A surface that mixes lysines and acidic residues with patches of methionine and isoleucine poses an awkward problem: a binder must cover the hydrophobic parts while accommodating charges of both signs. Here that surface is a largely helical site on cytidylate kinase from Saccharolobus islandicus, and the binder is a 122-residue nanobody. All structures and changes in binding described here are computed, and none has been measured.

Target sequence: MIIIISGPPGSGKTSVAIKLANELSYKFISAGKIFRDIAQKMGLDIINLNKVAESNFDIDKMVDKKIFEFILSEKNLIIESHIAGWLFREYTNIAIYLWAPLKIRANRIAIRDKISYDQAISQIIKREYMHYKRFNKFYGIDINDLSVFDLVINTSNVDVNNIVKLILTYLSSVSQNPQPLKEKDINDK

Starting nanobody: EVQLVESGGGLVQPGRSLTLSCAASGFTVSTELMGWYRQAPGKQRELVALIYDDITIYADSVKGRFTISRDNAKNSIYLQMNSLRPEDTALYYCAKLDLDVEEDPDPDPIYWGQGTQVTVSS

Here is the predicted structure of the unmutated complex.
């Protein structure tokens, strides 16, 4: 089964995806990890990585291409990515969206990255605007349309362990082998 | 076995052009992250250009002058170098870059060719 966990920066998607993958013994891939590995191979350190990410969509495209290759090759997979839920929805069995209000996400990122709240806000706004612009213009995807997701969870007041329990309960409630959205909607009707 | 064979290096005058070629075997270039790196005498190896499918990335020092491309039928990548400068003098390496997608402490390797020398001198 291929599961996507999408959501904006600071939504808790990485922590949830890692714990879910461990519970299911699934392979885990992260868009952020792939991005950092490309940047390291380009000779960029962590400080310059953030600056390059603000101005360079080509690395994001390389990340998306690599994720798609794993979707085609793996049977049991958890994909953590901000936007993969829209881009690859028709190729995946289950899509989950994790979110929180901007202020909560900025606080989480400020603590995690040891930066100011204002720096975290600026980074989030720039990154989300770049993703919105790319997806709307080049793919015709509306990232405000959450109807593509099977489960949408506000992570503001729920810890990672309980979010994972919610997801596991949902997975146990669906058919033993849920179909990708496109195939199920076409073939079952 | 992964093998990369560079060619097309040589001695050229400043302002001239040169095309480097890299023939690959043991894998298909169209599905891989490929690149050109260079190493000047006494300096560290540095990125020149990357190609992955139709996506390209260039170092700032060569942007607008160099072009990376791929020929899938020949299983090869190329580096077109225009407006060459003395500071472009280096040993140029073709590379295949495996991407680390997992929480693995060991980074995936870079596979290197033997290199081809480019010397820009009047």

Numbering is sequential along each chain and follows no antibody scheme. In the starting model, the nanobody's framework and CDR2 cover the target's M42 and M62, while CDR3 follows the target helix running from K33 to K41. Each variant is made from the best design so far, called the current lead, and compared with it.

On the first prediction, D98->E would probably make binding weaker. This CDR3 residue hydrogen-bonds to target K41 through its backbone, so a longer side chain adds nothing to that bond. Binder I110 loses contact with target K41, and binder I55 with target D58, which may explain a decline. The starting design remains the current lead.

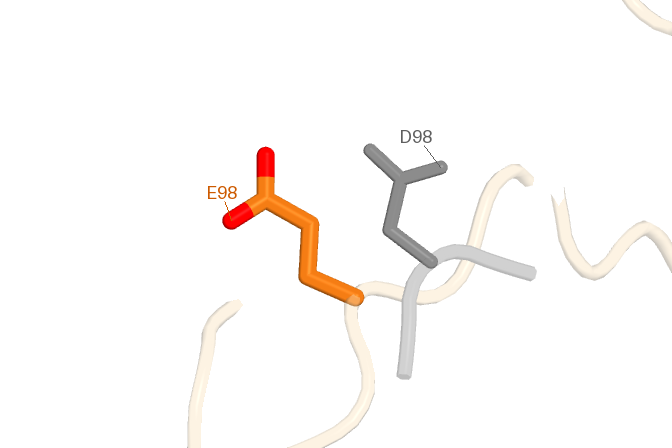
D98->E, with no target residue near enough to draw; close-ups show the old side chain in gray, the new one in orange and target residues in blue. Each close-up shows one of several predicted models, with close polar atoms joined by dashes; the text follows the consensus of the predictions, so the two can differ.

The D108->G variant should bind the target far more tightly than the current lead. The CDR3 aspartate only grazes target K41, whereas glycine hydrogen-bonds through its backbone to target D37 and K41. The backbones of binder D104 and D106 also gain bonds to target K33. Removing the side chain plausibly lets the loop settle against the helix, and it takes a negative charge away from the vicinity of D37. The edit is carried forward.

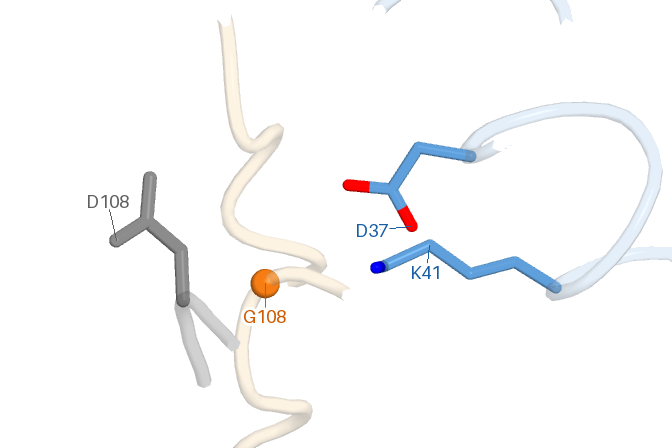
D108->G beside target D37 and K41.

With Y52->W + D100->A + D106->P, predicted engagement of the target wanes sharply. In CDR2, tryptophan still covers target M62, K65 and K66 but loses tyrosine's hydrogen bond to E69. In CDR3, alanine gives up a salt bridge to target K33, and proline loses a backbone bond to the same lysine. The cost cannot be assigned to any one edit, and the set is dropped.

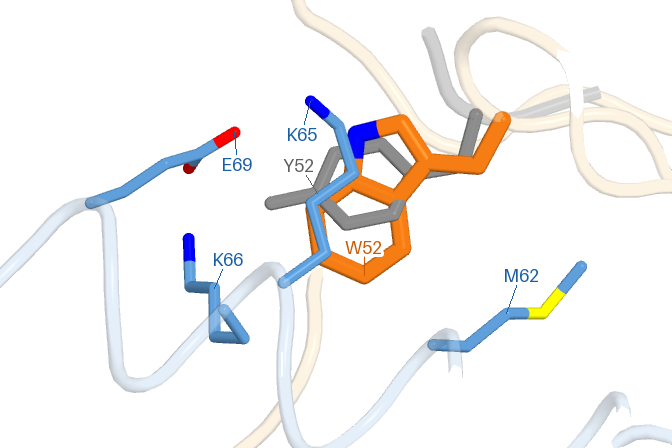
Y52->W among target M62, K65, K66 and E69.

If L33->Q + E102->Y + P105->D is applied, binding is expected to go down steeply. In the current lead, L33 of CDR1 rests on target M62, E102 forms a salt bridge with target K27, and P105 brushes target K33. The edits put a polar group at a hydrophobic contact and remove that bridge's acid, but the variant cannot be placed reliably on the target, so its contacts are unknown. None is kept.

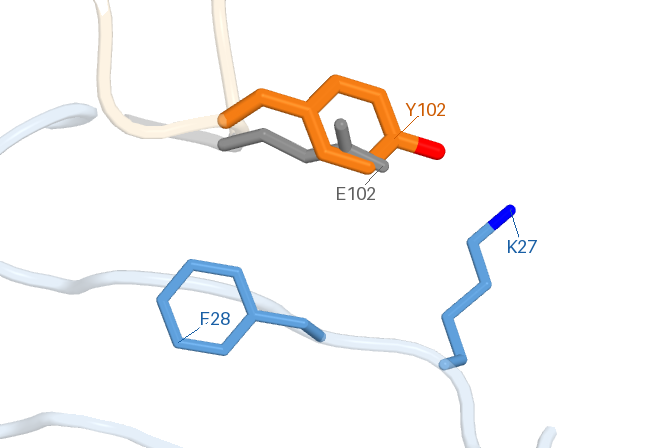
E102->Y with target K27 and F28.

As modelled, E102->I would make binding weaker. Isoleucine keeps the contact with target F28 but cannot pair with K27. A hydrophobic side chain seems a poor substitute for an acid near this lysine, and glutamate stays.

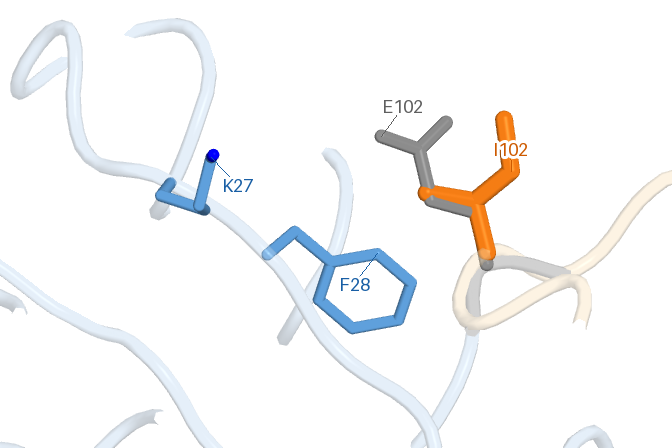
E102->I with target K27 and F28.

The Y52->G + E102->V + G108->Y variant should bind far less tightly than the current lead. It removes the ring covering target M62 and the acid facing target K27, and adds bulk where the loop approaches target D37 and K41. Any of these could hurt, but no trustworthy model of the complex emerges to tell them apart. The set is discarded.

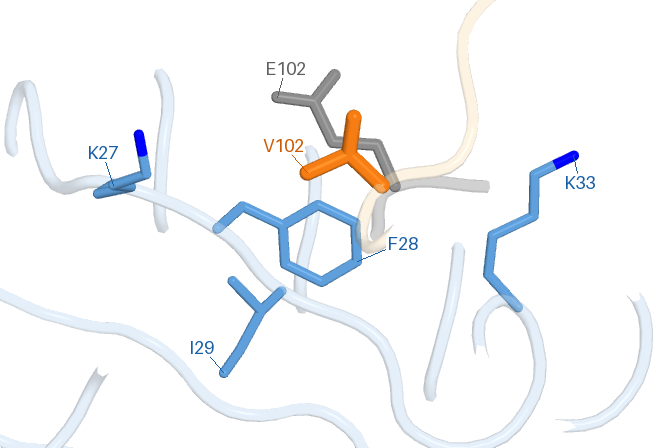
E102->V with target K27, F28, I29 and K33.

Predicted engagement by the P107->E variant persists essentially unchanged. Like proline, glutamate lies against target Q40, and it adds a hydrogen bond there. Binder D60 also gains a salt bridge to target K51. Such polar contacts may only repay the cost of displacing water, and the current lead keeps its proline.

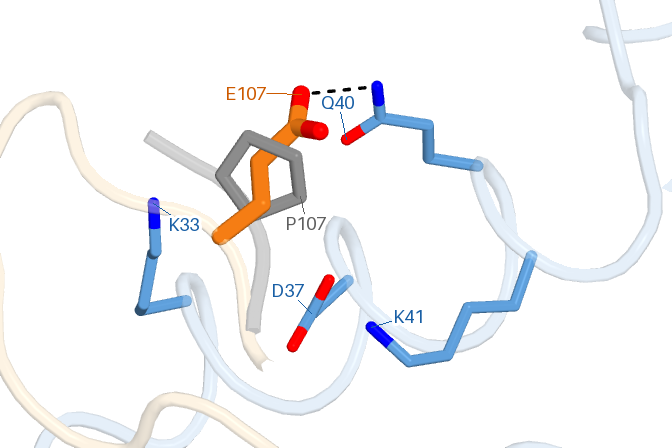
P107->E near target K33, D37, Q40 and K41.

Apply D53->Q + V101->Y + P107->E, and computed binding goes down. Tyrosine keeps valine's contacts with target I29, I34 and F70 and adds a hydrogen bond to K66, while glutamate again bonds to target Q40. Glutamine loses the salt bridge to target K65, although binder D54 takes it over. Elsewhere, binder D98 loses its bond to target K41, and binder E102 its bridge to target K27. The larger ring may shift CDR3, but it is not tested alone. The current lead stands.

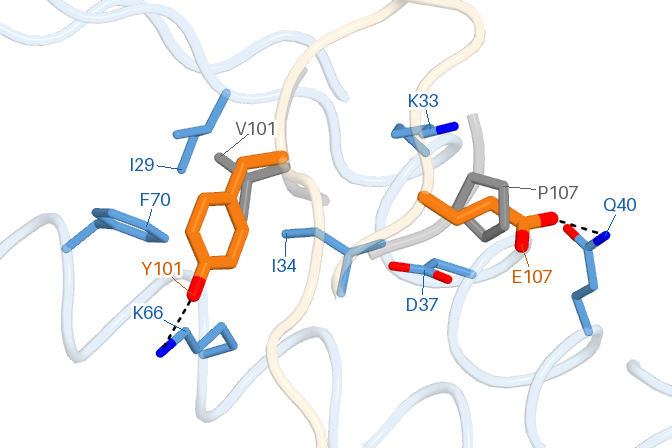
V101->Y + P107->E with target I29, I34, Q40, K66 and F70 among the residues drawn.

On this prediction, E102->D would make binding about the same. The shorter acid loses the salt bridge to target K27 and only skims F28 and K33. Since isoleucine also loses that bridge and fares worse, negative charge or polarity may matter more here than the specific pairing. The edit is not adopted.

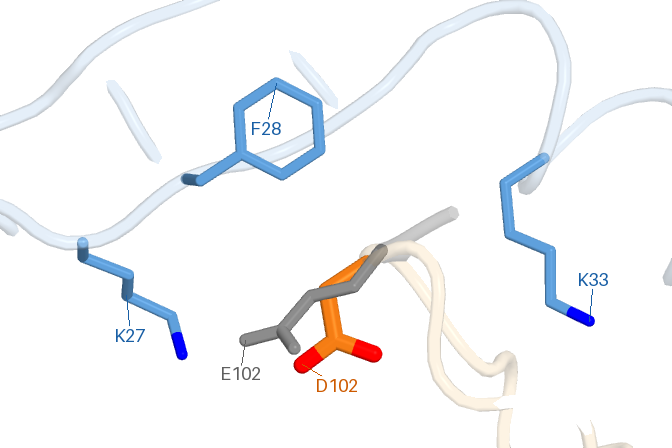
E102->D with target K27, F28 and K33.

The G108->E variant should bind less tightly than the current lead. Its backbone still bonds to target K41 but no longer to D37, and binder D100 now sits close to the like charge of target D37. This supports the idea that a side chain at position 108 disturbs how the loop meets the helix. Glycine stays.

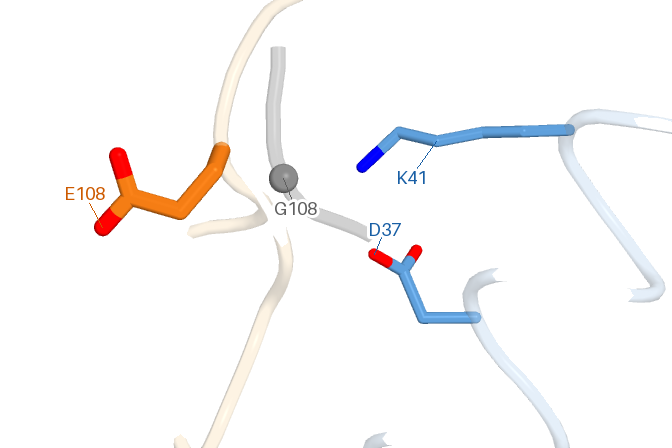
G108->E beside target D37 and K41.

For Y52->R + D100->H + G108->R, modelled engagement falls off sharply. The edits replace the tyrosine bonded to target E69, the acid paired with target K33 and the glycine next to the helix. Arginines may be unwelcome on so lysine-rich a surface, but the binder's placement is too uncertain to show any new contacts. The set is dropped.

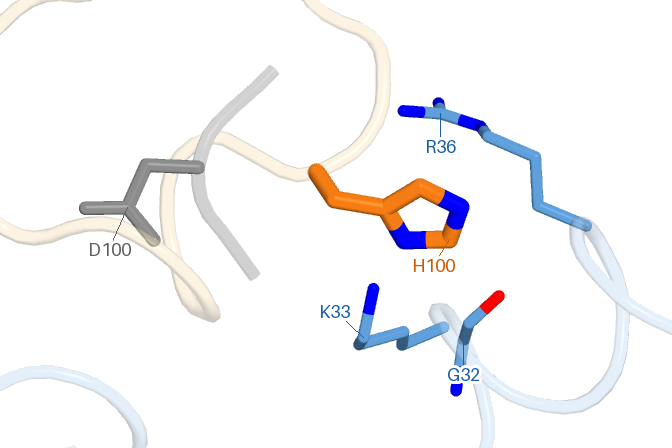
D100->H with target G32, K33 and R36, the old binder laid onto the new pose.

If D100->A is applied alone, binding is predicted to go up. Alanine gives up the salt bridge to target K33, yet keeps the backbone bond to target D37 and nestles against both residues. Removing an acid near D37 plausibly outweighs the lost bridge. This also suggests that the earlier loss with Y52->W + D100->A + D106->P comes from the other edits or from the combination. The variant becomes the current lead.

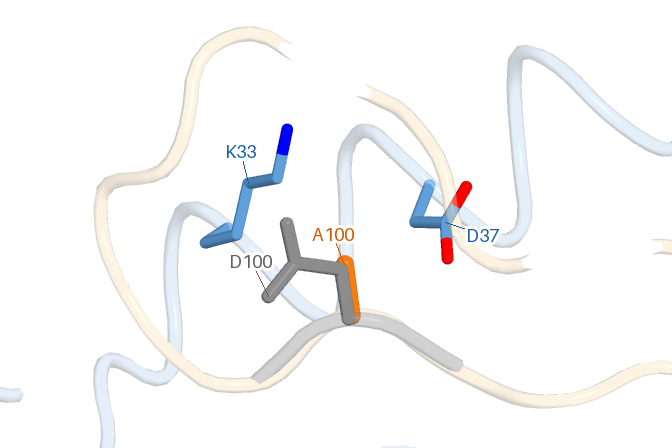
D100->A beside target K33 and D37.

By this calculation, D53->G + D98->E + P105->E would make binding stronger. Glycine surrenders the salt bridge to target K65, while binder I55 gains contact with that lysine. Binder E98 retains the backbone bond to target K41, and E105 makes one to target K33 as binder D104 loses its own. D98->E alone looks probably unfavorable in the starting design, but the background has changed and no edit can take sole credit. All three are carried forward.

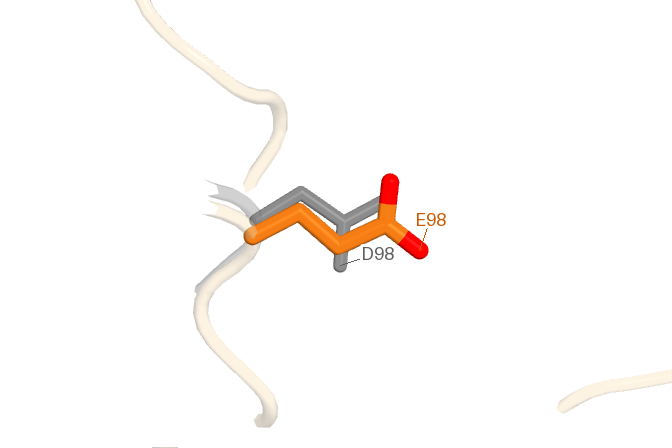
D98->E, with no target residue within drawing distance.

The T31->R + G53->R + G108->W variant should bind much less tightly than the current lead. Binder R31, like threonine, hardly reaches target E69, whereas R53 forms a salt bridge with it. Tryptophan, however, loses glycine's backbone bonds to target D37 and K41. Given the single edits at position 108, that is a likely cause, though the arginines may contribute. None is kept.

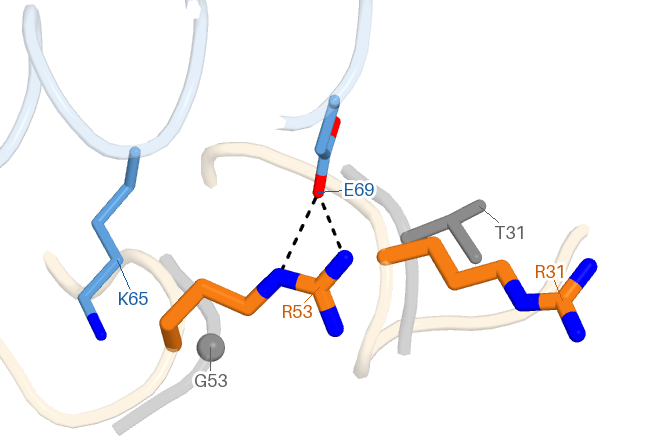
G53->R + T31->R with target K65 and E69.

When E102->D is tried in the newer background, expected engagement holds steady. Aspartate stays against target F28 without bridging to K27, and binder E103 gains contact with target F28 and S30 while leaving T14. Again either acid seems acceptable, and the current lead is unchanged.

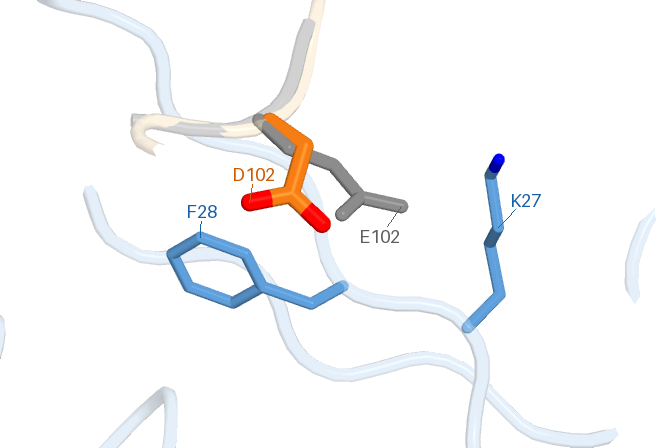
E102->D with target K27 and F28.

If A100->S + D104->T + D106->P is applied, predicted binding stays roughly flat. Serine is small and preserves the backbone bond to target D37. Binder positions 104 and 106 make only glancing contact with target I18 and K33, respectively, before and after, which may explain their tolerance. The E102 bridge to target K27 disappears without evident net cost. The edits are not carried forward.

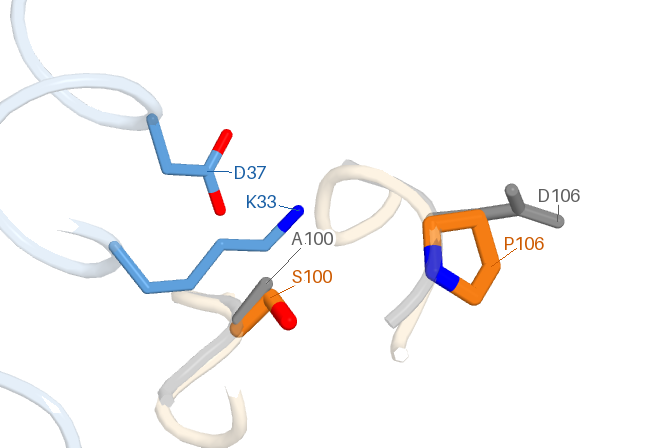
A100->S + D106->P near target K33 and D37.

Modelled on the current lead, P107->E would make binding no different to speak of. Either side chain leans on target Q40, this time without a hydrogen bond, so glutamate offers no apparent advantage. Proline stays.

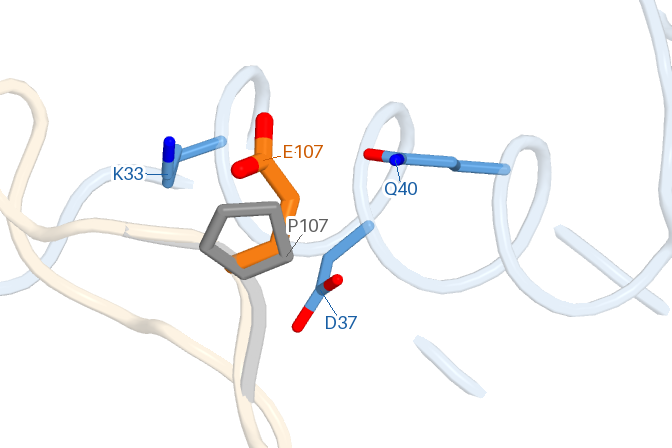
P107->E near target K33, D37 and Q40.

The best design overall carries D53->G + D98->E + D100->A + P105->E + D108->G. It is predicted to bind far more strongly than the start, and its interface is modelled with confidence.

Final nanobody: EVQLVESGGGLVQPGRSLTLSCAASGFTVSTELMGWYRQAPGKQRELVALIYGDITIYADSVKGRFTISRDNAKNSIYLQMNSLRPEDTALYYCAKLELAVEEDEDPGPIYWGQGTQVTVSS

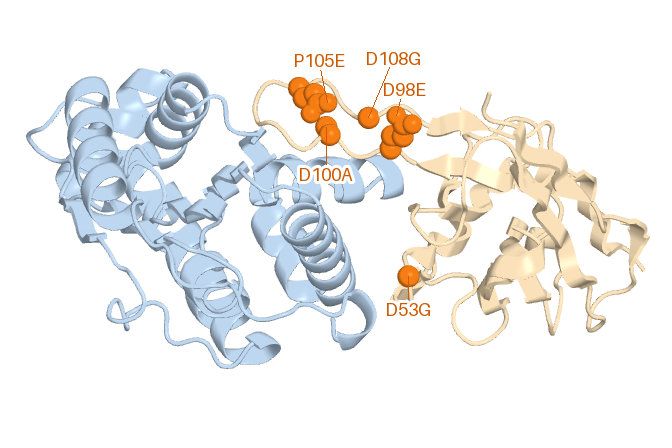
The whole final complex, with the target in pale blue, the binder in pale orange and side chains that differ from the start as orange spheres.

The predictions favor a binder that lays its CDR3 backbone along target K33, D37 and K41. The clearest preferences are glycine at binder position 108 and a small, uncharged residue such as alanine at 100. Acids fare worse at both, and every combination with a bulky residue at 108 fares far worse. Binder position 102, near target K27, accepts either acid but does less well with isoleucine, while 107 takes proline or glutamate about equally.

Around that loop, the models favor keeping hydrophobic cover: binder L33, L47, L50, I55 and I57 over the target's M42 and M62 patch, L99 on target I38, and V101 against target I29, I34 and F70. Binder Y52 supplies both a ring for target M62 and a hydrogen bond for E69, although it is only ever replaced alongside other edits. Extra salt bridges and side-chain hydrogen bonds do not reliably improve predicted binding, and are best not pursued at the expense of the close backbone fit along the helix.